Mutating a minibinder against methionine-tRNA ligase

The target is the GST C-terminal domain of bovine cytoplasmic methionine-tRNA ligase.

Target sequence: GWEQDDLTNQWLEWEATELQPALSAALYYLVVQGKKGEDVLGPVRRALTHIDHSLSRRSCPFLAGETESLADIVLWGALYPLLQDPSYLPEELGALHSWFQTLSSQEPCQRAAETVLKQQGVLAL

Starting binder: MSEEIVIWALAFYYVFQGSGKFKDLTLEEFQEIYREAVKKRRETGLSPEELGKFIEELLKELKK

Computed backbone of the complex, before any changes:
Amino acid sequence: GWEQDDLTNQWLEWEATELQPALSAALYYLVVQGKKGEDVLGPVRRALTHIDHSLSRRSCPFLAGETESLADIVLWGALYPLLQDPSYLPEELGALHSWFQTLSSQEPCQRAAETVLKQQGVLAL
Amino acid sequence: MSEEIVIWALAFYYVFQGSGKFKDLTLEEFQEIYREAVKKRRETGLSPEELGKFIEELLKELKK
Repeated sequence: GWEQDDLTNQWLEWEATELQPALSAALYYLVVQGKKGEDVLGPVRRALTHIDHSLSRRSCPFLAGETESLADIVLWGALYPLLQDPSYLPEELGALHSWFQTLSSQEPCQRAAETVLKQQGVLAL
Repeated sequence: MSEEIVIWALAFYYVFQGSGKFKDLTLEEFQEIYREAVKKRRETGLSPEELGKFIEELLKELKK
């Protein structure tokens, strides 16, 4: 409904202005520079905590309500490269964990991951 | 539709994972390329291969 559409847009704006800077910095240090440590992931953990608290407070299975919206897909896709390694997903963030597992188990998400993995050698720069 | 969006999100991981070409960039330079690539993907729906080519072009322009 209208409330879900508005919340979806708020999540997409938050992703662009808060999550993307945190994730791109994490990608830079972890993957491009090969560094590890708590200091490079602080902004990401704050973002993950924000998602978890929103899901917990609203008691909804999806970011914008009772049904899946574009917010779930965009945020899942942005987070998947990091969170596919479970060591980056804090155990205390239970709502986030449940949300991530729910989306990861969906057939379209599984097919997308398989498709990208099959193309891994073709995507080299 | 949902599958296509997920494919593009995952393409960033593989495009950046396999290349040493970004090692000489500062954080700010890398974040600029990342931001432009996300904007381009969202505006045009590039395939993973097309996104990789666009990112390569951004790298060449930055290195000039």

All structures and effects on binding here are a model's predictions, not measurements.

The first trial makes F22W, K23A and F30E in the binder. F22 touches target V32 and L125, the K23 backbone hydrogen-bonds to target Q33, and F30 rests against target S24, L27, Y28 and V32. Computed binding drops sharply, and the model cannot place the variant reliably. A charge on the largely nonpolar patch under F30 is a plausible cause, though any of the three mutations could contribute.

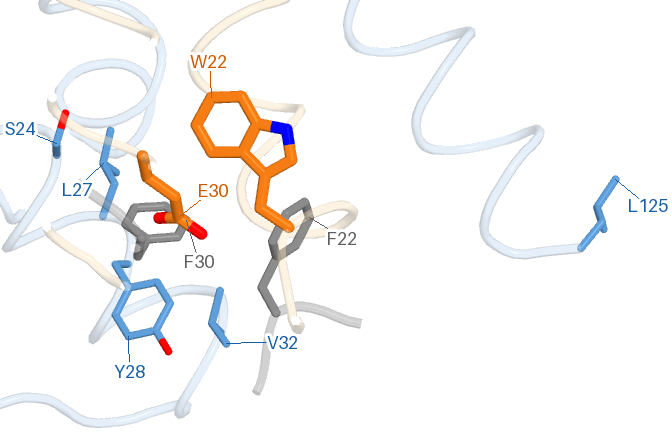
F30E and F22W near target S24, L27, Y28, V32 and L125, with old side chains gray, new ones orange and target residues blue. Each close-up shows one of several predicted models, with close polar atoms joined by dashes; the text counts only contacts that most of the models share.

Next come S2Y, E3I and T26L. Binder S2 contacts target I73, E3 forms a salt bridge with target R111, and T26 grazes target Y28. The variant scores far below the parent sequence. Its placement is uncertain, so the loss of the salt bridge is only one possible explanation.

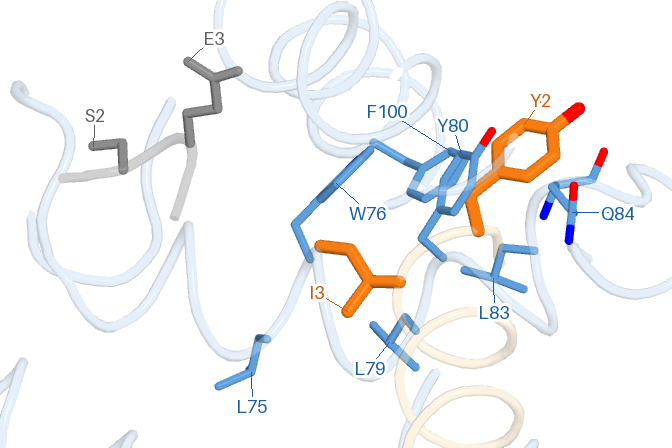
S2Y and E3I overlaid on the parent's pose, near target W76, L79, Y80 and L83.

F22N, on its own, replaces the ring lying against target V32 and L125. It is predicted to diminish binding. No dependable pose emerges, but a small polar amide is probably a poor partner for these hydrophobic residues.

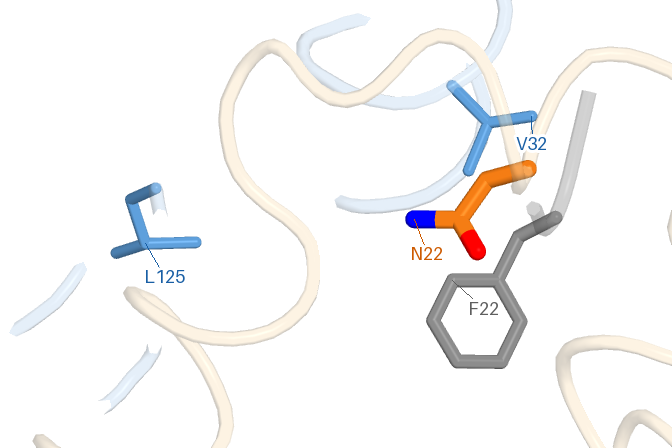
F22N beside target V32 and L125.

The next trial combines F22N with V6A and Y14A. In the binder's first helix, V6 touches target W76 and A112, and Y14 touches target V116 and Q120. This is expected to be a weaker binder, again without a settled pose. Since F22N already costs something, the result says little about either alanine.

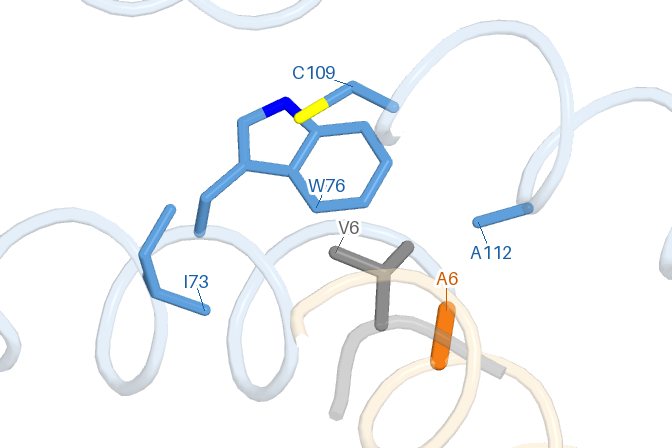
V6A among target I73, W76, C109 and A112.

V6A now comes with W8N and A9E. Binder W8 has no consistent target contact, while A9 sits against target G77. The modelled interface improves, and this variant becomes the parent sequence. A6 still touches target W76, N8 stays off the interface, and E9 reaches target V74 as well as G77. Binder I5 gains target L70, and L10 gains target W76. The helix may be seating more snugly, but no single mutation can be credited.

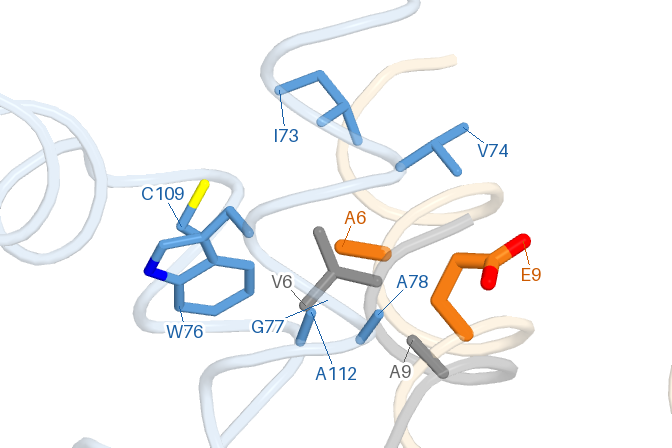
V6A and A9E near target V74, W76, G77 and A112.

Y13A, F22N and Y34W follow. Binder Y13 lies against target L27 and P81, F22 against target V32 and L125, and Y34 against target Q20, S24 and L27. Computed binding falls steeply. W34 keeps the tyrosine's partners and hydrogen-bonds to Q20, but A13 retains only P81, N22 loses hold of the target, and the bond from binder K23 to target Q33 disappears. Removing two aromatic rings likely outweighs anything the tryptophan adds.

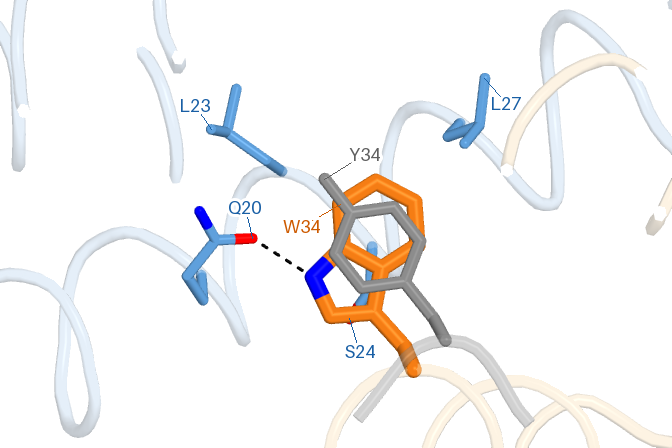
Y34W next to target Q20, S24 and L27.

L27F alters a residue in the binder's third helix that nestles against target A25, Y28 and Y29, with a backbone hydrogen bond to Y28. It scores below the parent. The phenylalanine keeps A25 and Y28 but loses Y29 and the hydrogen bond, while binder F22 and K23 let go of target V32 and Q33. The rigid ring seems to fit less well than leucine and to disturb its neighbors.

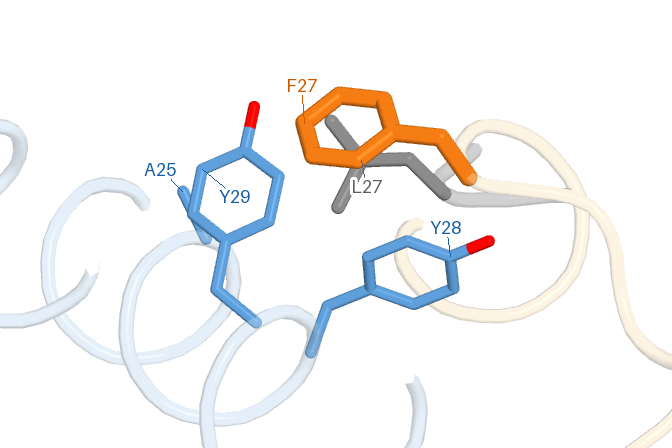
L27F against target A25, Y28 and Y29.

I7P puts proline in the first helix, where the isoleucine contacts target A112 and T115. Computed binding is essentially unchanged, and the parent is kept. The pose shifts, P7 only brushes A112, and binder E3, I5 and E9 each give up some packing. The contacts do not explain why this is tolerated.

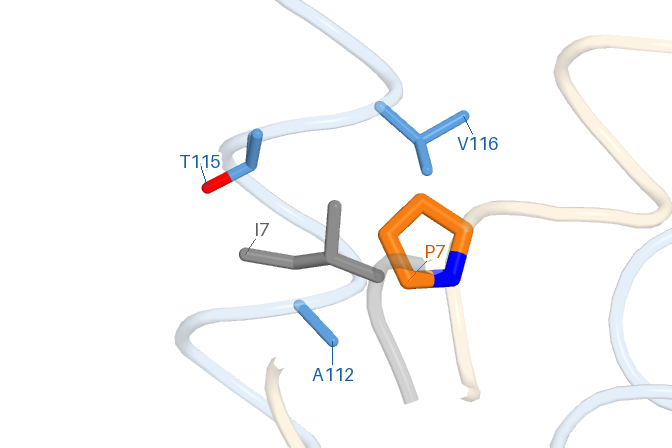
I7P near target A112, T115 and V116.

The next mutations are E9D, F22Y and R42T. Binder E9 touches target V74 and G77, F22 covers target V32 and L125, and R42 forms a salt bridge with target E15. The modelled interface deteriorates badly. D9 trades V74 for a hydrogen bond to the target A78 backbone, Y22 merely skims V32 and Q33, and T42 loses E15, although binder R41 takes over that salt bridge. Binder I5, I7 and L10 also lose contacts, suggesting that the new polar bonds do not make up for looser packing.

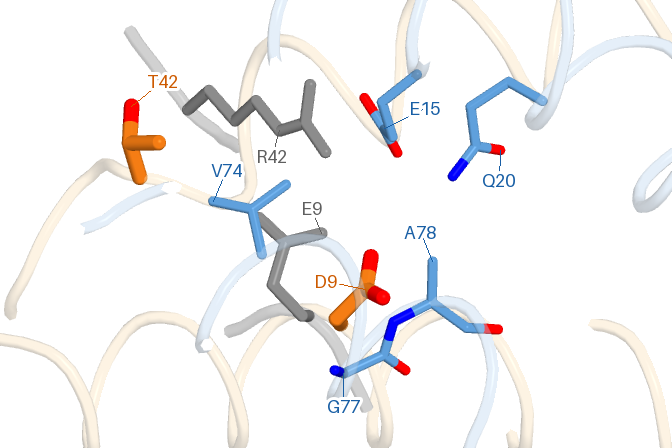
E9D and R42T with target E15, V74, G77 and A78.

A11M lengthens a first-helix side chain that only just reaches target V116 and L123. It is predicted to boost binding greatly and is carried into the parent sequence. The methionine settles against target L123. Its flexible, nonpolar chain probably fills space that alanine leaves open beside this leucine.

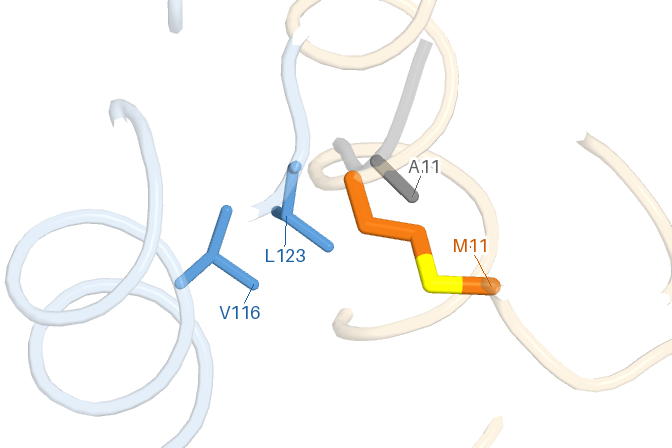
A11M beside target V116 and L123.

M11E, Y13A and Y14A are then made together. In the parent, M11 meets target L123, Y13 meets target L27 and P81, and Y14 spans target V116, L117, Q120 and L123. The variant is expected to be a much weaker binder. E11 leaves L123, A13 hardly reaches P81, and A14 keeps only Q120. A backbone hydrogen bond between binder V15 and target L125 also goes. Reduced hydrophobic coverage is the likely cause.

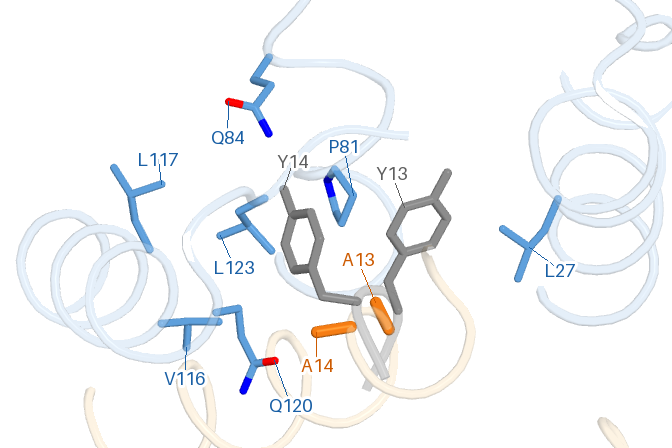
Y14A and Y13A near target L27, P81, V116, L117, Q120 and L123.

Y14A alone removes just the ring spanning target V116, L117, Q120 and L123. Computed binding goes down by a wide margin. The alanine makes only glancing contacts, and binder V15 again loses its bond to target L125. The tyrosine appears both to cover this surface and to help position the target's C-terminal tail.

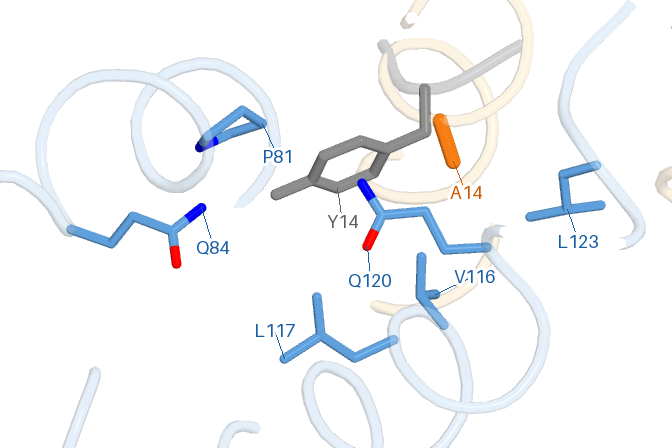
Y14A facing target V116, L117, Q120 and L123.

L27Y, F30I and Q31E all fall in the binder's third helix. Its L27 contacts target A25, Y28 and Y29, F30 contacts target S24, L27, Y28 and V32, and Q31 hydrogen-bonds to target S24 and the P21 backbone. The result scores far below the parent, with no trustworthy pose. Tyrosine may fit poorly at 27, as phenylalanine seemed to, and glutamate cannot donate a hydrogen bond as glutamine does, but these effects cannot be separated.

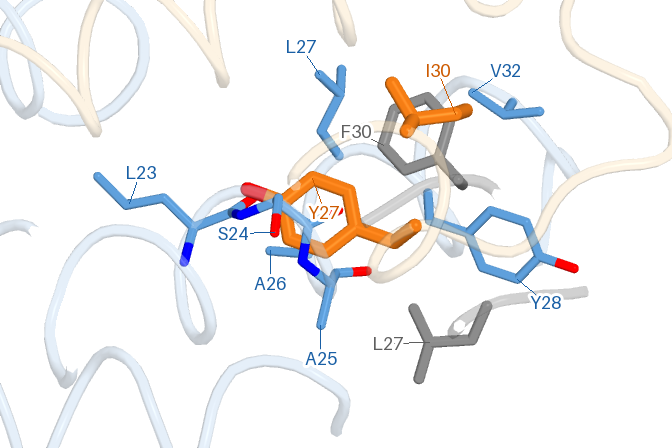
L27Y and F30I overlaid on the parent's pose, near target S24, A25, Y28 and V32.

Y34N replaces the binder ring that lies across target Q20, S24 and L27. The modelled interface deteriorates markedly. Asparagine retains only S24, presumably because it is too short to cover the same stretch of target helix.

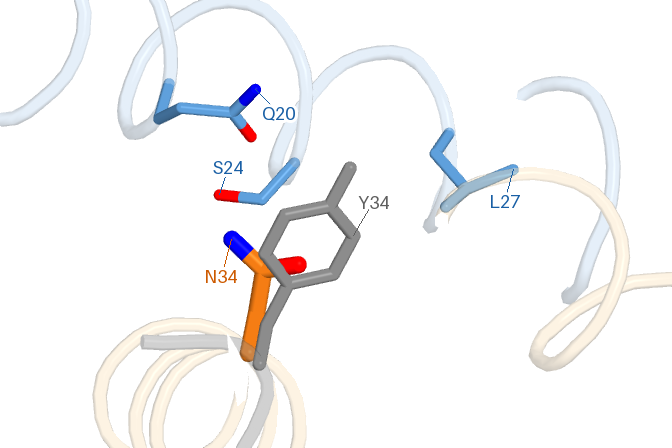
Y34N with target Q20, S24 and L27.

Another trial makes K23D, L27A and Q31L. The binder's K23 backbone bonds to target Q33, its L27 sits against target A25, Y28 and Y29, and its Q31 bonds to target P21 and S24. Computed binding plunges, and the model finds no convincing arrangement. Alanine offers less surface and a leucine side chain cannot form hydrogen bonds, so either could contribute, as could the reversed charge at 23.

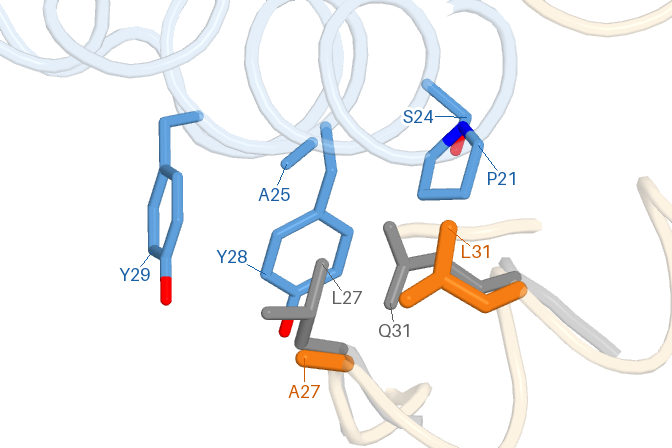
L27A and Q31L overlaid on the parent's pose, near target P21, S24, A25, Y28 and Y29.

Y13F, K21E and I55L come next. Binder Y13 touches target L27 and P81, while K21 and I55 both touch target L125. The set is predicted to diminish binding severely. With the pose unresolved, no contacts explain this, though K21E does bring a negative charge near the carboxylate that ends the modelled target chain.

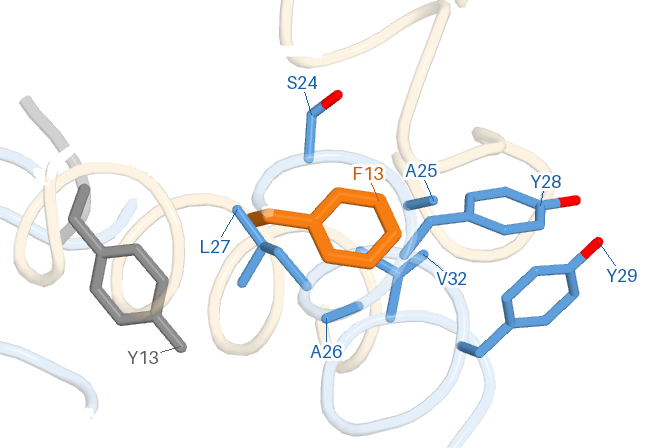
Y13F overlaid on the parent's pose, near target S24, L27, Y28 and V32.

I5T changes a first-helix residue resting on target L70 and I73. The variant is expected to be a weaker binder. Threonine keeps I73 and picks up W76 but loses L70, and its hydroxyl probably suits this greasy patch less well than isoleucine's hydrocarbon.

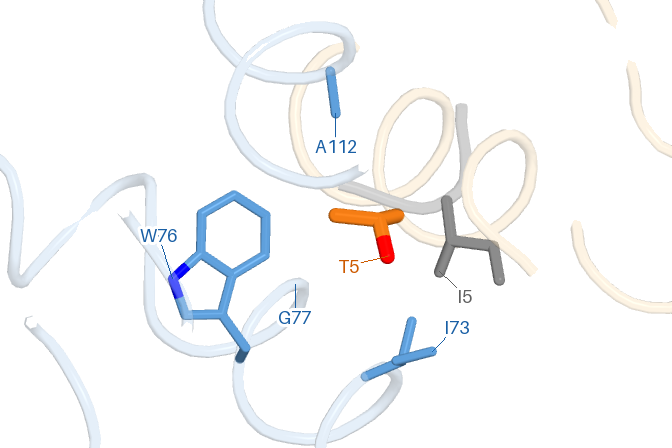
I5T near target I73 and W76, with the parent overlaid on the variant's pose.

G18K adds a side chain in the loop after the binder's first helix, where glycine lightly contacts target A124. It scores far below the parent. The lysine only grazes target Q120, while binder Y14 loses target L117 and V15 loses its bond to target L125. Glycine may allow a turn that lysine cannot easily adopt.

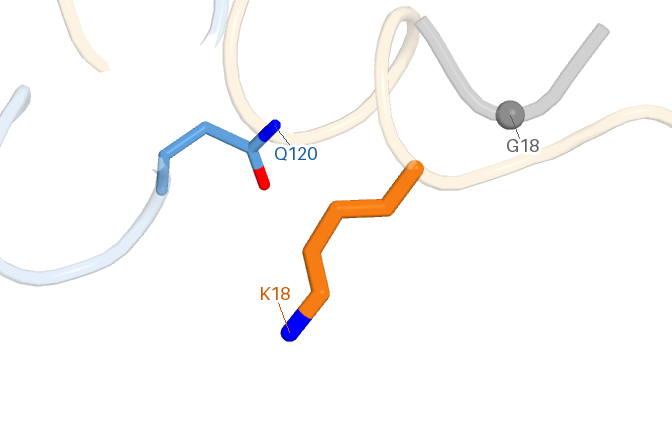
G18K near target Q120, with the parent overlaid on the variant's pose.

Q17L alters a binder residue in faint contact with target V31 and Q120. Computed binding goes down substantially. Leucine does sit more firmly against V31, and binder M11 gains target Q119. However, L10 loses target P81, Y14 loses target L117, and the bond from V15 to target L125 breaks. The local gain seems to come at the expense of the helix's wider fit.

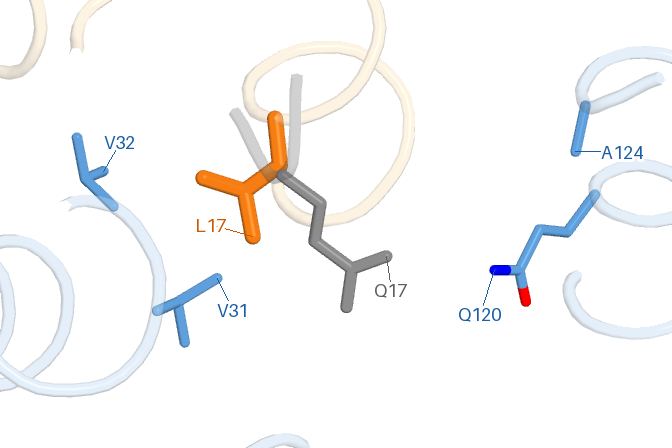
Q17L among target V31, V32, Q120 and A124.

The best design carries V6A, W8N, A9E and A11M. It scores far above the starting binder, and its interface is predicted with confidence.

Final binder: MSEEIAINELMFYYVFQGSGKFKDLTLEEFQEIYREAVKKRRETGLSPEELGKFIEELLKELKK

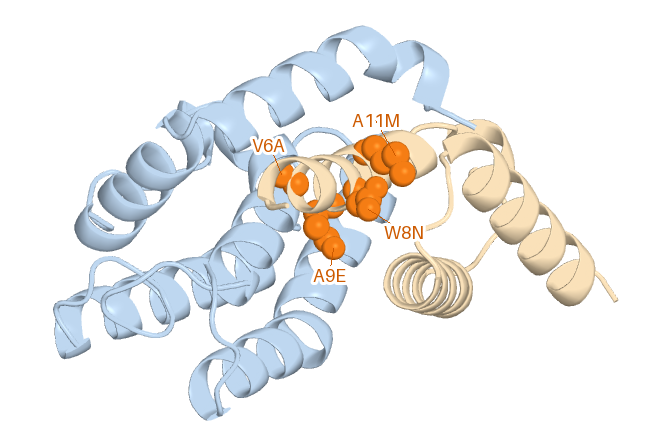
The final complex, with the target pale blue, the binder pale orange and the mutated side chains as orange spheres.

Against this target, the predictions favor close hydrophobic packing from the binder's first and third helices. In the first, they favor isoleucine at 5 against target L70 and I73, a long nonpolar side chain at 11 against target L123, and a large aromatic at 14 across target V116 to L123. Binder L10 lies among target W76, Y80, P81 and V116, though it is never mutated. A6, N8 and E9 are supported only as a set.

Further along the binder, the predictions favor phenylalanine at 22 by target L125, leucine at 27 against target A25, Y28 and Y29, and an aromatic at 34 over target Q20, S24 and L27. Binder Y13, F30, Q31 and the salt bridges from E3 and R42 look worth keeping, although they are only changed alongside other residues.

The predictions argue against shrinking the binder's contact aromatics, making positions 5 or 22 polar, or putting a ring at 27. They also favor leaving Q17 and G18 alone, since the changes tried there cost the backbone hydrogen bond to target L125. A new contact is worth little if it loosens the fit around it.